# Designing a minibinder for a Nocardioides PPOX class enzyme

The site on this target, a PPOX class probable F420-dependent enzyme from Nocardioides, poses a problem of mixed chemistry. Its strands present nonpolar side chains among small polar ones and exposed backbone groups, while the flanking loops carry positive charge. A binder has to cover the nonpolar surface without leaving buried polar groups short of partners.

Target sequence: MIPPDLDEFWAEPRLATLGTVRPDGSPHLVPVKAMRQDEAFWVLTRRDSVKVRNVLATGRASLAEHTRTTWVSVEGKARIRYDADLLAAARTAYERRHGNPSTWGDCVLVVEVDRVLHGS

Starting minibinder, 90 residues: SLIEELGATAYPFPIPLNADYAASHIELPMEVGEDDPRVQRLMERLRERFPGVRVSYERAPGYPPYIQLVASKEVAEKYRERFREEVRKQ

Predicted starting complex, target first:
């Protein structure tokens, strides 16, 4: 559950770092344009990507954003969704937050947040 | 310094991503590409100064690129103060 006093942290669009775990246990960390939806985060991505393969294997992911002085990292259960309704909603959320339409993603990586770390 | 020459902004602390990993970012201006010789030299210097840290150039459309330094929790703790000093000096 995300503390409500962190809601303003995501008011401004920022690039996030998505963390997933490779089969050998090492981190896979890539920039993503994430969209917060209540207690979840959505990432439009490609089903043939390393991040998707890692999520399919482990069922977990993390997302971190930071300002010059503060940071928030969220972690949770992750799954890959292919349904057309969610994909359309994710494209709308993507454009609203990041300012341009997404034309290349074919699935939605969903992180249901169950742990939050933050600091400064 | 290379950070000043590049017009870069270094964030002063590693950010825990989860229990096992931390990352630090050096943000670059939008126009600075990965094959800029100053970027390549800075990444080489960072790899030399911080063995065991992964250094990469990362970018997504519409956002400034950045150099990312990634370490395990153990390695990040080993280098924490040295990285803060390196960033502050620049």
């Amino acid at each position: 559950m995300i503390p409500p006093d962190l809601d303003e942290f995501w008011a401004e669009p920022r690039l996030a770092t998505l963390g997933t775990v490779r089969p050998d246990g090492s981190p896979h960390l890539v920039p993503v344009k994430a969209m917060r939806q209540d207690e979840a985060f959505w990432v439009l991505t490609r089903r043939d990507s390393v991040k998707v393969r890692n999520v399919l294997a482990t069922g977990r992911a993390s997302l971190a954003e930071h300002t010059r002085t503060t940071w928030v990292s969220v972690e949770g259960k992750a799954r890959i969704r292919y349904d057309a309704d969610l994909l359309a909603a994710a494209r709308t959320a993507y454009e609203r937050r990041h300012g341009n339409p997404s034309t290349w993603g074919d699935c939605v990586l969903v992180v249901e947040v169950d742990r939050v770390l933050h600091g400064s | 310094s290379l950070i000043e020459e590049l017009g870069a902004t270094a964030y002063p602390f590693p950010i825990p991503l989860n229990a096992d990993y931390a990352a630090s970012h050096i943000e670059l201006p939008m126009e600075v590409g990965e094959d800029d010789p100053r970027v390549q030299r800075l990444m080489e210097r960072l790899r030399e100064r911080f063995p065991g840290v992964r250094v990469s150039y990362e970018r997504a459309p519409g956002y400034p690129p950045y150099i990312q330094l990634v370490a395990s929790k153990e390695v990040a703790e080993k280098y924490r103060e040295r990285f803060r000093e390196e960033v502050r000096k620049q």

All structures and binding effects described here are computed, not measured. Each candidate is compared with the parent sequence, meaning the best design up to that point.

## 1. Y11Q + R54L

Y11Q + R54L gives a predicted loss. In the parent sequence, binder loop residue Y11 lies against target H66, T67 and R68. Binder R54, on a strand, hydrogen bonds to the backbone of target P27 while sitting near the like charge of target R22. Leucine removes that charge but cannot make a side-chain hydrogen bond, and glutamine gives up the ring. The candidate cannot be placed reliably on the target, and either substitution could be responsible.

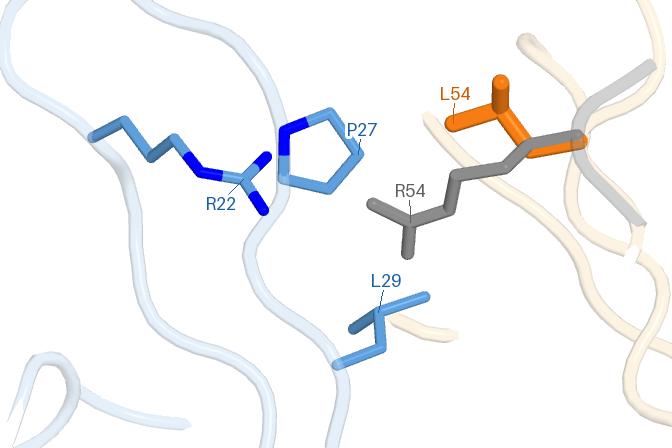
R54L, overlaid on the earlier design's pose, with the old side chain in gray, the new one in orange and target R22, P27 and L29 in blue. These views use one predicted model apiece and draw its polar contacts as dashes; some don't hold up in repeat predictions, and the text doesn't count them.

## 2. I15L

On its own, I15L produces a predicted loss. Binder I15 sits on a strand and rests against target H66 and W71. Leucine is just as large and nonpolar but branches farther from the backbone, so shape or strand preference probably matters in this setting. No dependable binding position emerges to show what changes.

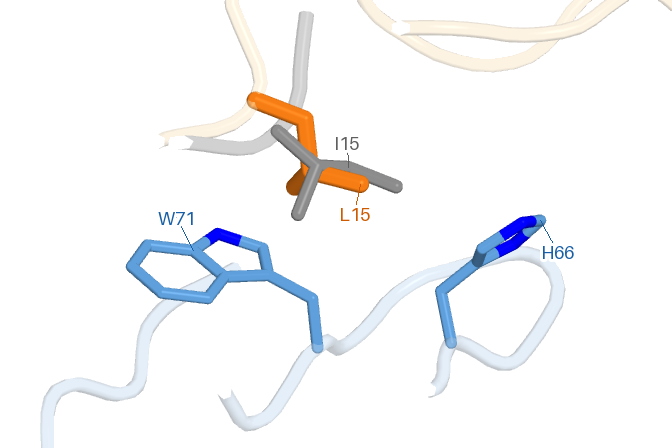
I15L, overlaid on the earlier pose, beside target H66 and W71.

## 3. F13Q + Y63I

The result for F13Q + Y63I is a predicted loss. Both substitutions remove rings from binder loops. F13 meets target T69 and W71, while Y63 lies along target R14, L15 and K33 and hydrogen bonds to target H98. Less aromatic surface or the missing hydroxyl could be the cause, but the modelled complex is too uncertain to say.

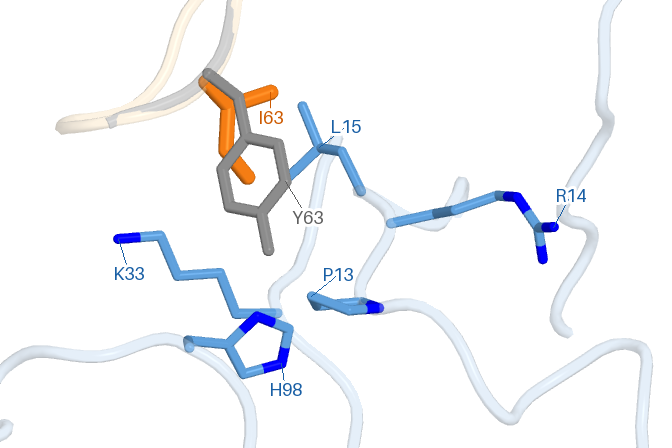
Y63I, overlaid on the earlier pose, among target P13, R14, L15, K33 and H98.

## 4. L17K + Y21F

L17K + Y21F leads to a predicted loss. Binder strand residue L17 covers target T17 and L29 and makes a backbone hydrogen bond to target S73. Binder Y21 contacts target P27 and hydrogen bonds to the backbone of target G25. Lysine would bring charge onto a largely nonpolar patch, and phenylalanine lacks the bonding hydroxyl. Both explanations are inferences, since the candidate's placement is unresolved.

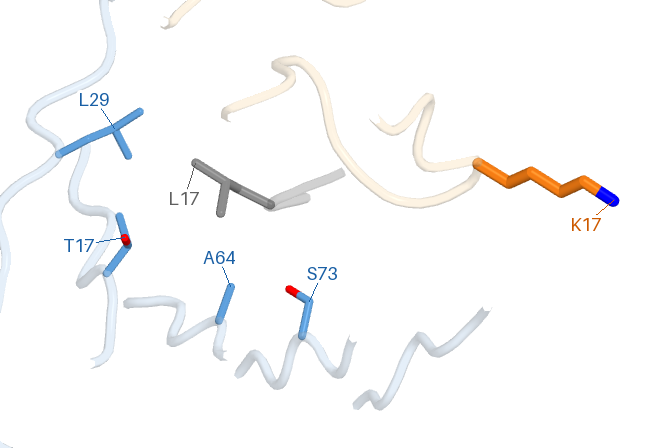
L17K, overlaid on the earlier pose, near target T17, L29, A64 and S73.

## 5. Y11V + I15T

Combining Y11V + I15T brings a predicted loss. Both original binder residues touch target H66, with Y11 also reaching target T67 and R68, and I15 reaching target W71. The smaller replacements would probably cover less of this patch, and threonine adds polarity despite keeping isoleucine's branching. The new contacts cannot be read with confidence.

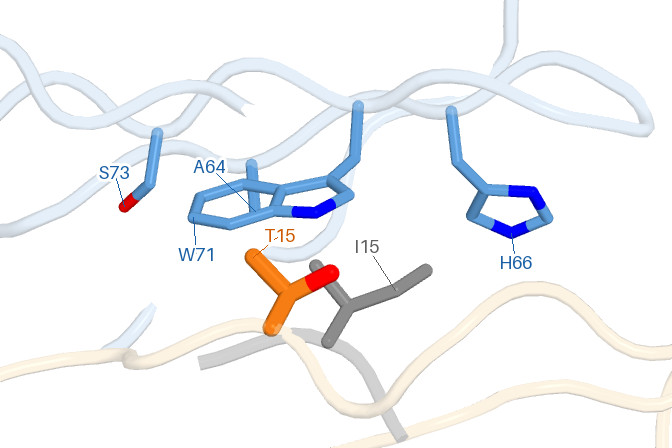
I15T with target A64, H66, W71 and S73.

## 6. Y11F + E27D

Y11F + E27D registers a predicted loss. Phenylalanine keeps the ring that binder Y11 sets against target H66, T67 and R68, dropping only the hydroxyl. Binder strand residue E27 has no consistent partner on the target. The parent's contacts do not explain the result, and the candidate has no trustworthy placement.

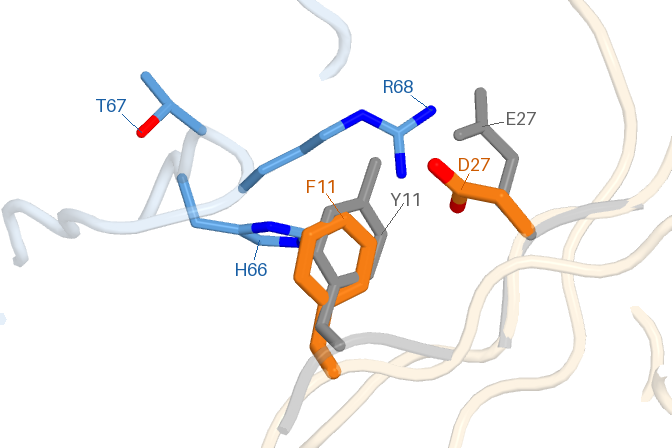
Y11F + E27D, overlaid on the earlier pose, with target H66, T67 and R68.

## 7. F13V + E58K

With F13V + E58K, the outcome is a predicted loss. Valine has much less reach than the binder ring that meets target T69 and W71. Lysine reverses the charge of a binder strand residue lying against target P31. The binding geometry is uncertain, and the two effects cannot be separated.

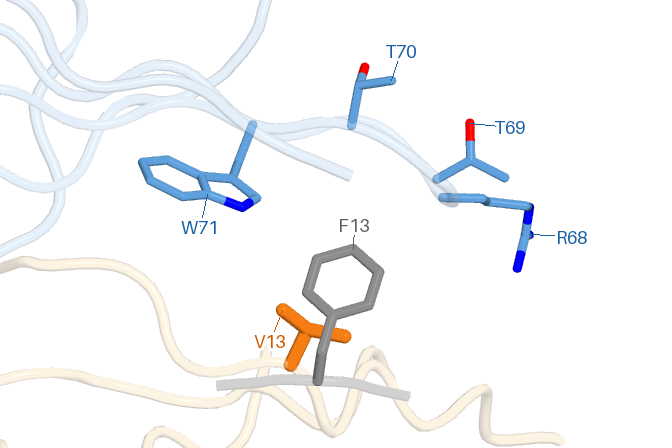
F13V, overlaid on the earlier pose, beside target R68, T69, T70 and W71.

## 8. T9Q + Y63Q

T9Q + Y63Q yields a predicted loss. Binder strand residue T9 only grazes target R68, whereas binder Y63 engages target R14, L15, K33 and H98. Glutamine can hydrogen bond but offers no broad ring face, which makes Y63Q the likelier cause. It is not tested alone, however, and the new interface is unresolved.

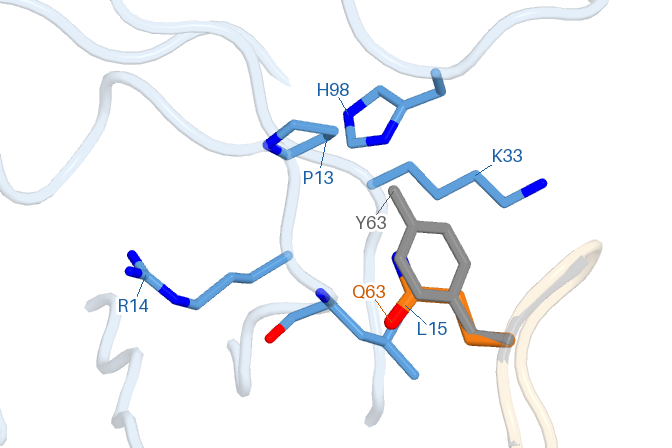
Y63Q, overlaid on the earlier pose, among target P13, R14, L15, K33 and H98.

## 9. Y66L

The single substitution Y66L causes a predicted loss. Binder Y66 extends from a strand to target P31. Aromatic faces often pair well with proline rings, and a branched leucine may be a poor replacement, although the model gives no reliable view of it.

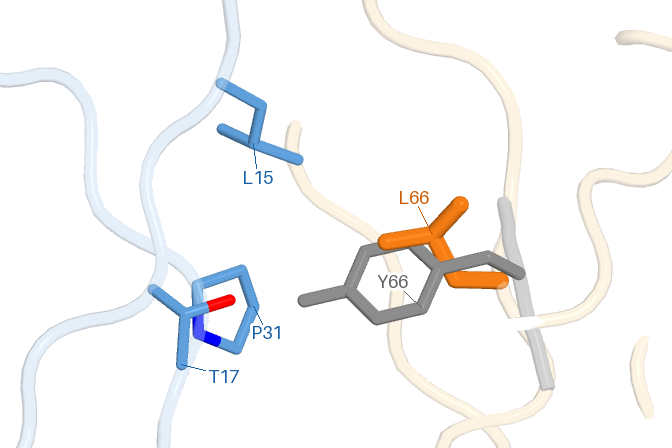
Y66L, overlaid on the earlier pose, near target L15, T17 and P31.

## 10. Y11E + P61Y

For Y11E + P61Y, there is a predicted loss. Glutamate could in principle pair with target R68, but it sacrifices the binder ring lying there. Binder P61 makes a backbone hydrogen bond to target K33, and replacing proline may loosen the loop that presents it. Without a settled placement, neither explanation can be confirmed.

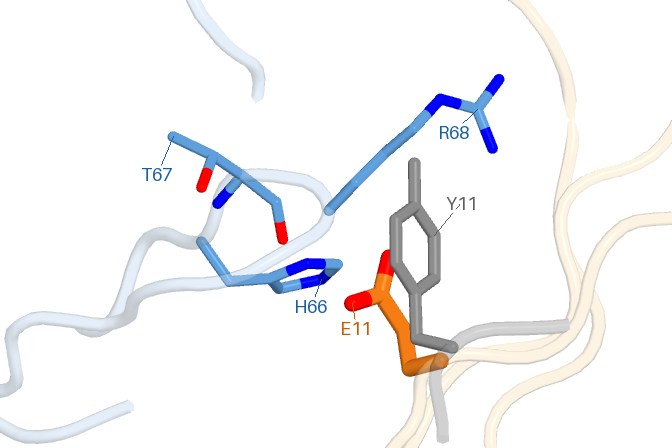
Y11E, overlaid on the earlier pose, beside target H66, T67 and R68.

## 11. L17R + R59T

L17R + R59T comes out as a predicted loss, leaving the starting design as the parent sequence. Binder loop residue R59 only brushes target P31, while binder L17 covers target T17 and L29. As with lysine, a charged side chain plausibly suits that patch poorly. Neither is tested alone, and this complex is also poorly defined.

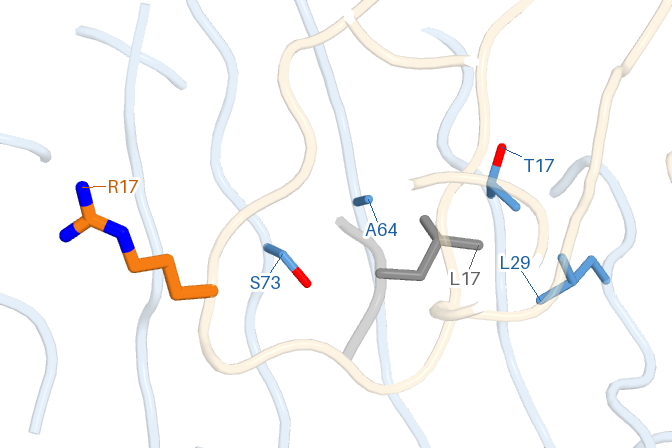
L17R, overlaid on the earlier pose, near target T17, L29, A64 and S73.

## 12. D20L + Y66F

D20L + Y66F gives a predicted gain and becomes the parent sequence. Binder F66 keeps the contact with target P31, and binder P16 now reaches target L117. Set beside Y66L, this suggests that position 66 needs its ring more than its hydroxyl. Binder loop position 20 sheds a negative charge but has no lasting target contact before or after. The gain belongs to the pair, since neither substitution is isolated.

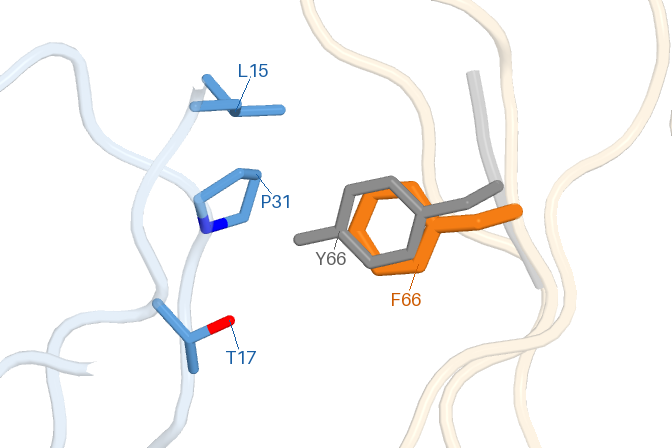
Y66F with target L15, T17 and P31.

## 13. P14I

P14I delivers a large predicted gain and is carried forward. Neither proline nor isoleucine at this binder loop position holds a steady contact with the target. Nearby, binder F13 picks up target R68, while binder Y11 lets go of target T67.

These small shifts do not account for so large an effect. One possibility is that replacing proline frees the backbone between binder F13 and I15, letting the segment settle more comfortably against the target.

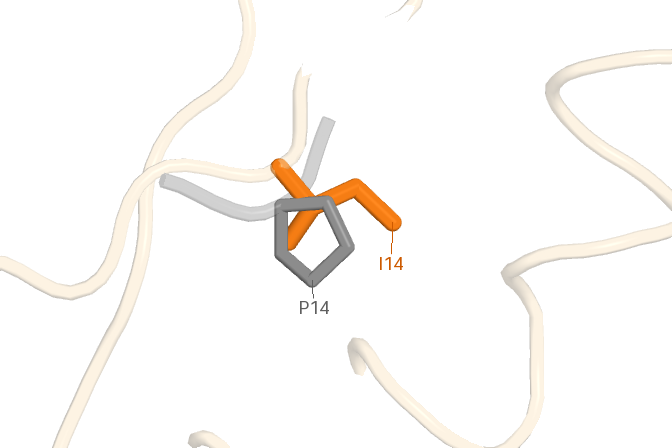
P14I, with no target residue close enough to be drawn.

## 14. N18E + S24G

The pair N18E + S24G incurs a large predicted loss. Binder loop residue N18 lightly touches target V21, S62 and E75. Glutamate forms a salt bridge with target R60 and a backbone hydrogen bond to target E75, but also puts its charge near that of E75. Binder strand position 24 has no regular target contact in either form, yet its neighbor H25 loses a hydrogen bond to target H66.

Charge repulsion, a strand loosened by glycine, or both may outweigh the new salt bridge.

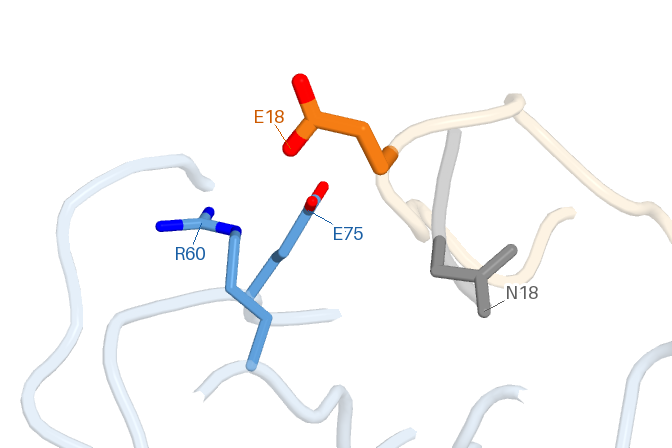
N18E beside target R60 and E75, with the old binder overlaid on the new pose.

## 15. Y21I

Y21I alone results in a large predicted loss. In the current parent sequence, this binder strand tyrosine rests on target P27. Isoleucine keeps that contact and adds target L29, so the contacts alone do not explain the result. The flat ring may fit the proline better. The hydroxyl could matter too, although the starting design's hydrogen bond to target G25 is not evident in this parent.

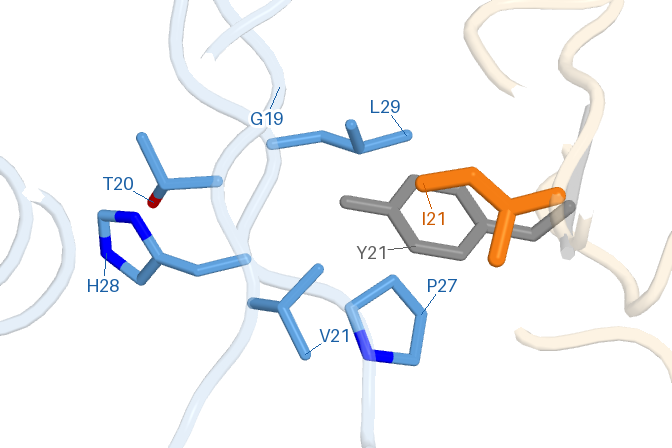
Y21I among target G19, T20, V21, P27, H28 and L29.

## 16. N18G + E58R

N18G + E58R brings a predicted gain, and both substitutions enter the parent sequence. Binder G18 replaces asparagine's glancing contacts with a backbone hydrogen bond to target S62, and the adjacent binder L17 gains target L63. Binder R58 stays against target P31 and adds a hydrogen bond to the backbone of target L29.

Glycine may let the loop approach more closely, while arginine supplies a long hydrogen bond donor. Their separate contributions are unknown. The earlier loss with E58K included F13V, so it does not rule out positive charge here.

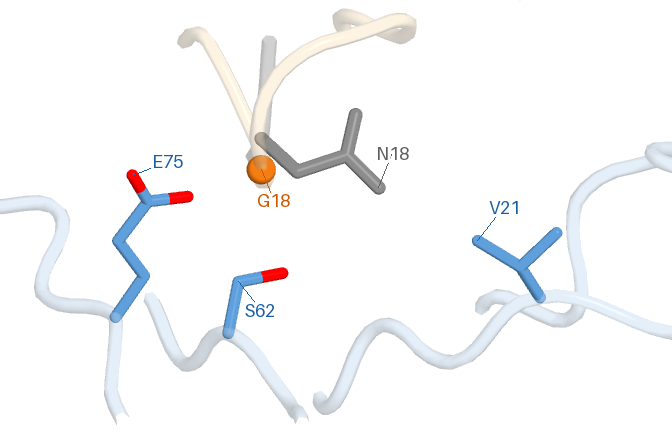
N18G with target V21, S62 and E75.

## 17. I15L + E81D

I15L + E81D produces a large predicted loss. Leucine at binder position 15 leaves target H66 and W71 and only skims target L117. Binder F13 loses target R68, binder L17 loses target L63, and binder G18 no longer hydrogen bonds to target S62. New contacts from binder Y11 to target T67 and binder H25 to target H66 apparently do not compensate.

Binder position 81 lies in a helix and has no stable target contact with either side chain. Given candidate 2, leucine is the more plausible source of the disruption.

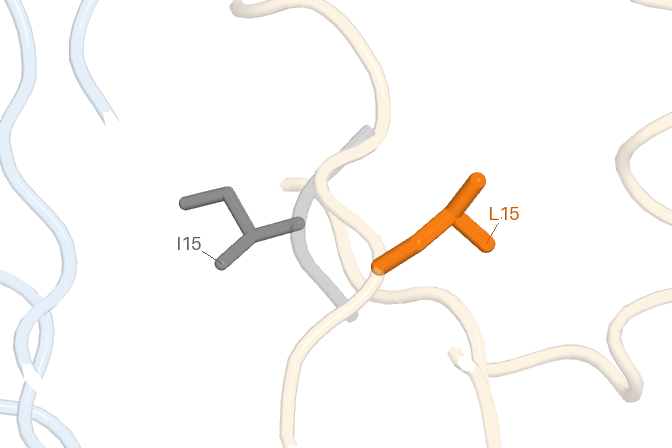
I15L, with the old binder overlaid on the new pose and no target residue close enough to be drawn.

## 18. T9K + I15L

The outcome of T9K + I15L is a large predicted loss. Here the binder's leucine retains target H66 and W71, and binder position 9 makes no persistent contact before or after. Binder L17 loses target L63, a modest change that does not fully explain the outcome. Touching the same target residues may still conceal a poorer fit.

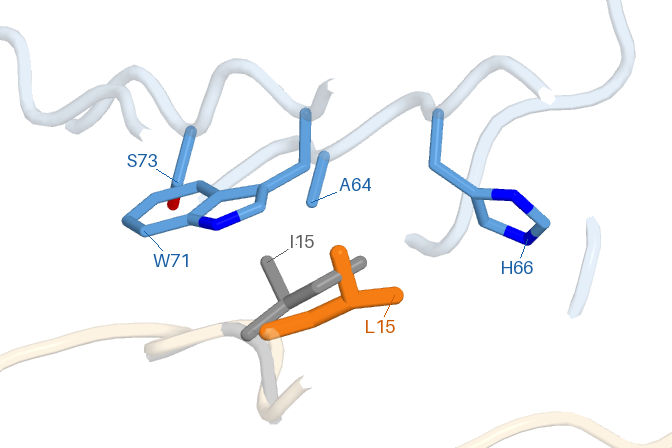
I15L with target A64, H66, W71 and S73.

## 19. P12I + I15L

P12I + I15L leaves predicted binding essentially unchanged, and the parent sequence is retained. Binder loop position 12 trades a faint contact with target R68 for one with target W71. Binder position 15 moves from target H66 and W71 to target L29 and S62. Binder F13 leaves target R68, T69 and T70 for target T17 and A64, and binder I14 now lies against target W71.

The segment appears to slide across the site. Removing the proline may permit an alternative arrangement that accommodates leucine, which would make the cost of I15L dependent on its neighbors.

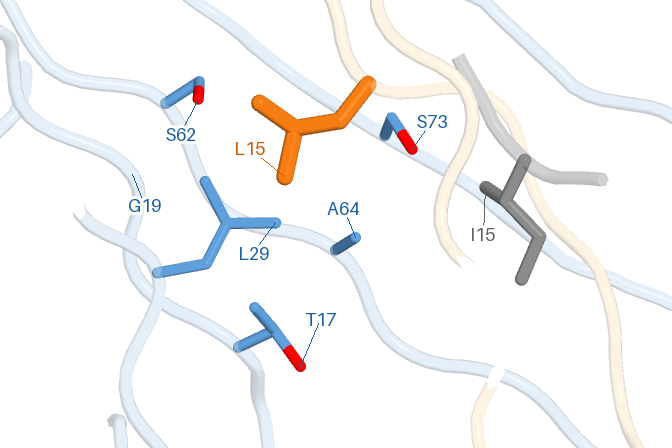
I15L among target T17, G19, L29, S62, A64 and S73, with the old binder overlaid on the new pose.

## The resulting design

The best design is candidate 16, which carries P14I + N18G + D20L + E58R + Y66F. It shows a large predicted gain over the start, and its interface is modelled with confidence.

Final sequence: SLIEELGATAYPFIIPLGALYAASHIELPMEVGEDDPRVQRLMERLRERFPGVRVSYRRAPGYPPFIQLVASKEVAEKYRERFREEVRKQ

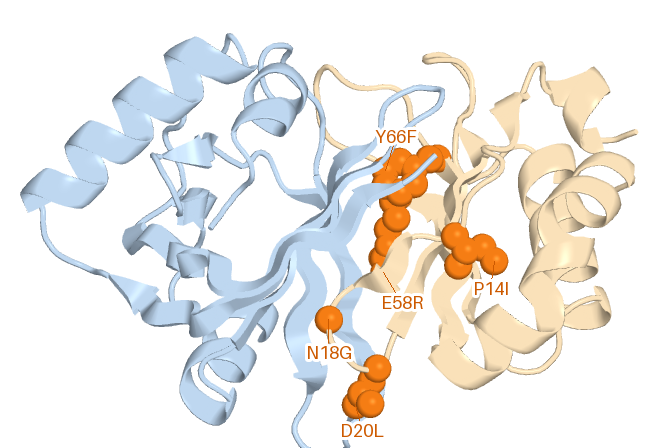
The whole final complex, with the target in pale blue, the binder in pale orange and the side chains that differ from the start as orange spheres.

## What this target wants from a binder

The predictions favor a largely nonpolar binder segment laid across the target's strands. Binder Y11 and F13 present rings to the region from target H66 to W71, and binder I15 meets both of those residues. Binder P16 contacts target W71 and L117 and makes a backbone hydrogen bond to target S73. Binder L17 provides an uncharged side chain for target T17, L29, S62, L63 and A64. Within this segment, isoleucine in place of proline at position 14 is the clearest single improvement, probably through backbone shape.

Aromatic residues are favored opposite the target's prolines: binder Y21 at target P27, and binder F66 at target P31. Binder Y63 supplies both a ring for target R14, L15 and K33 and a hydroxyl for target H98. The preferred design also hydrogen bonds through binder G18 to target S62, binder H25 to target H66, binder P61 to target K33, and binder R54 and R58 to the target backbone.

The firmest substitutions to avoid are Y21I, Y66L and I15L, the last being tolerated only alongside P12I and a rearranged interface. Evidence from paired substitutions is less direct, but the predictions also lean against replacing binder Y11, F13 or Y63, putting positive charge at binder position 17, or placing glutamate at binder position 18 next to target E75.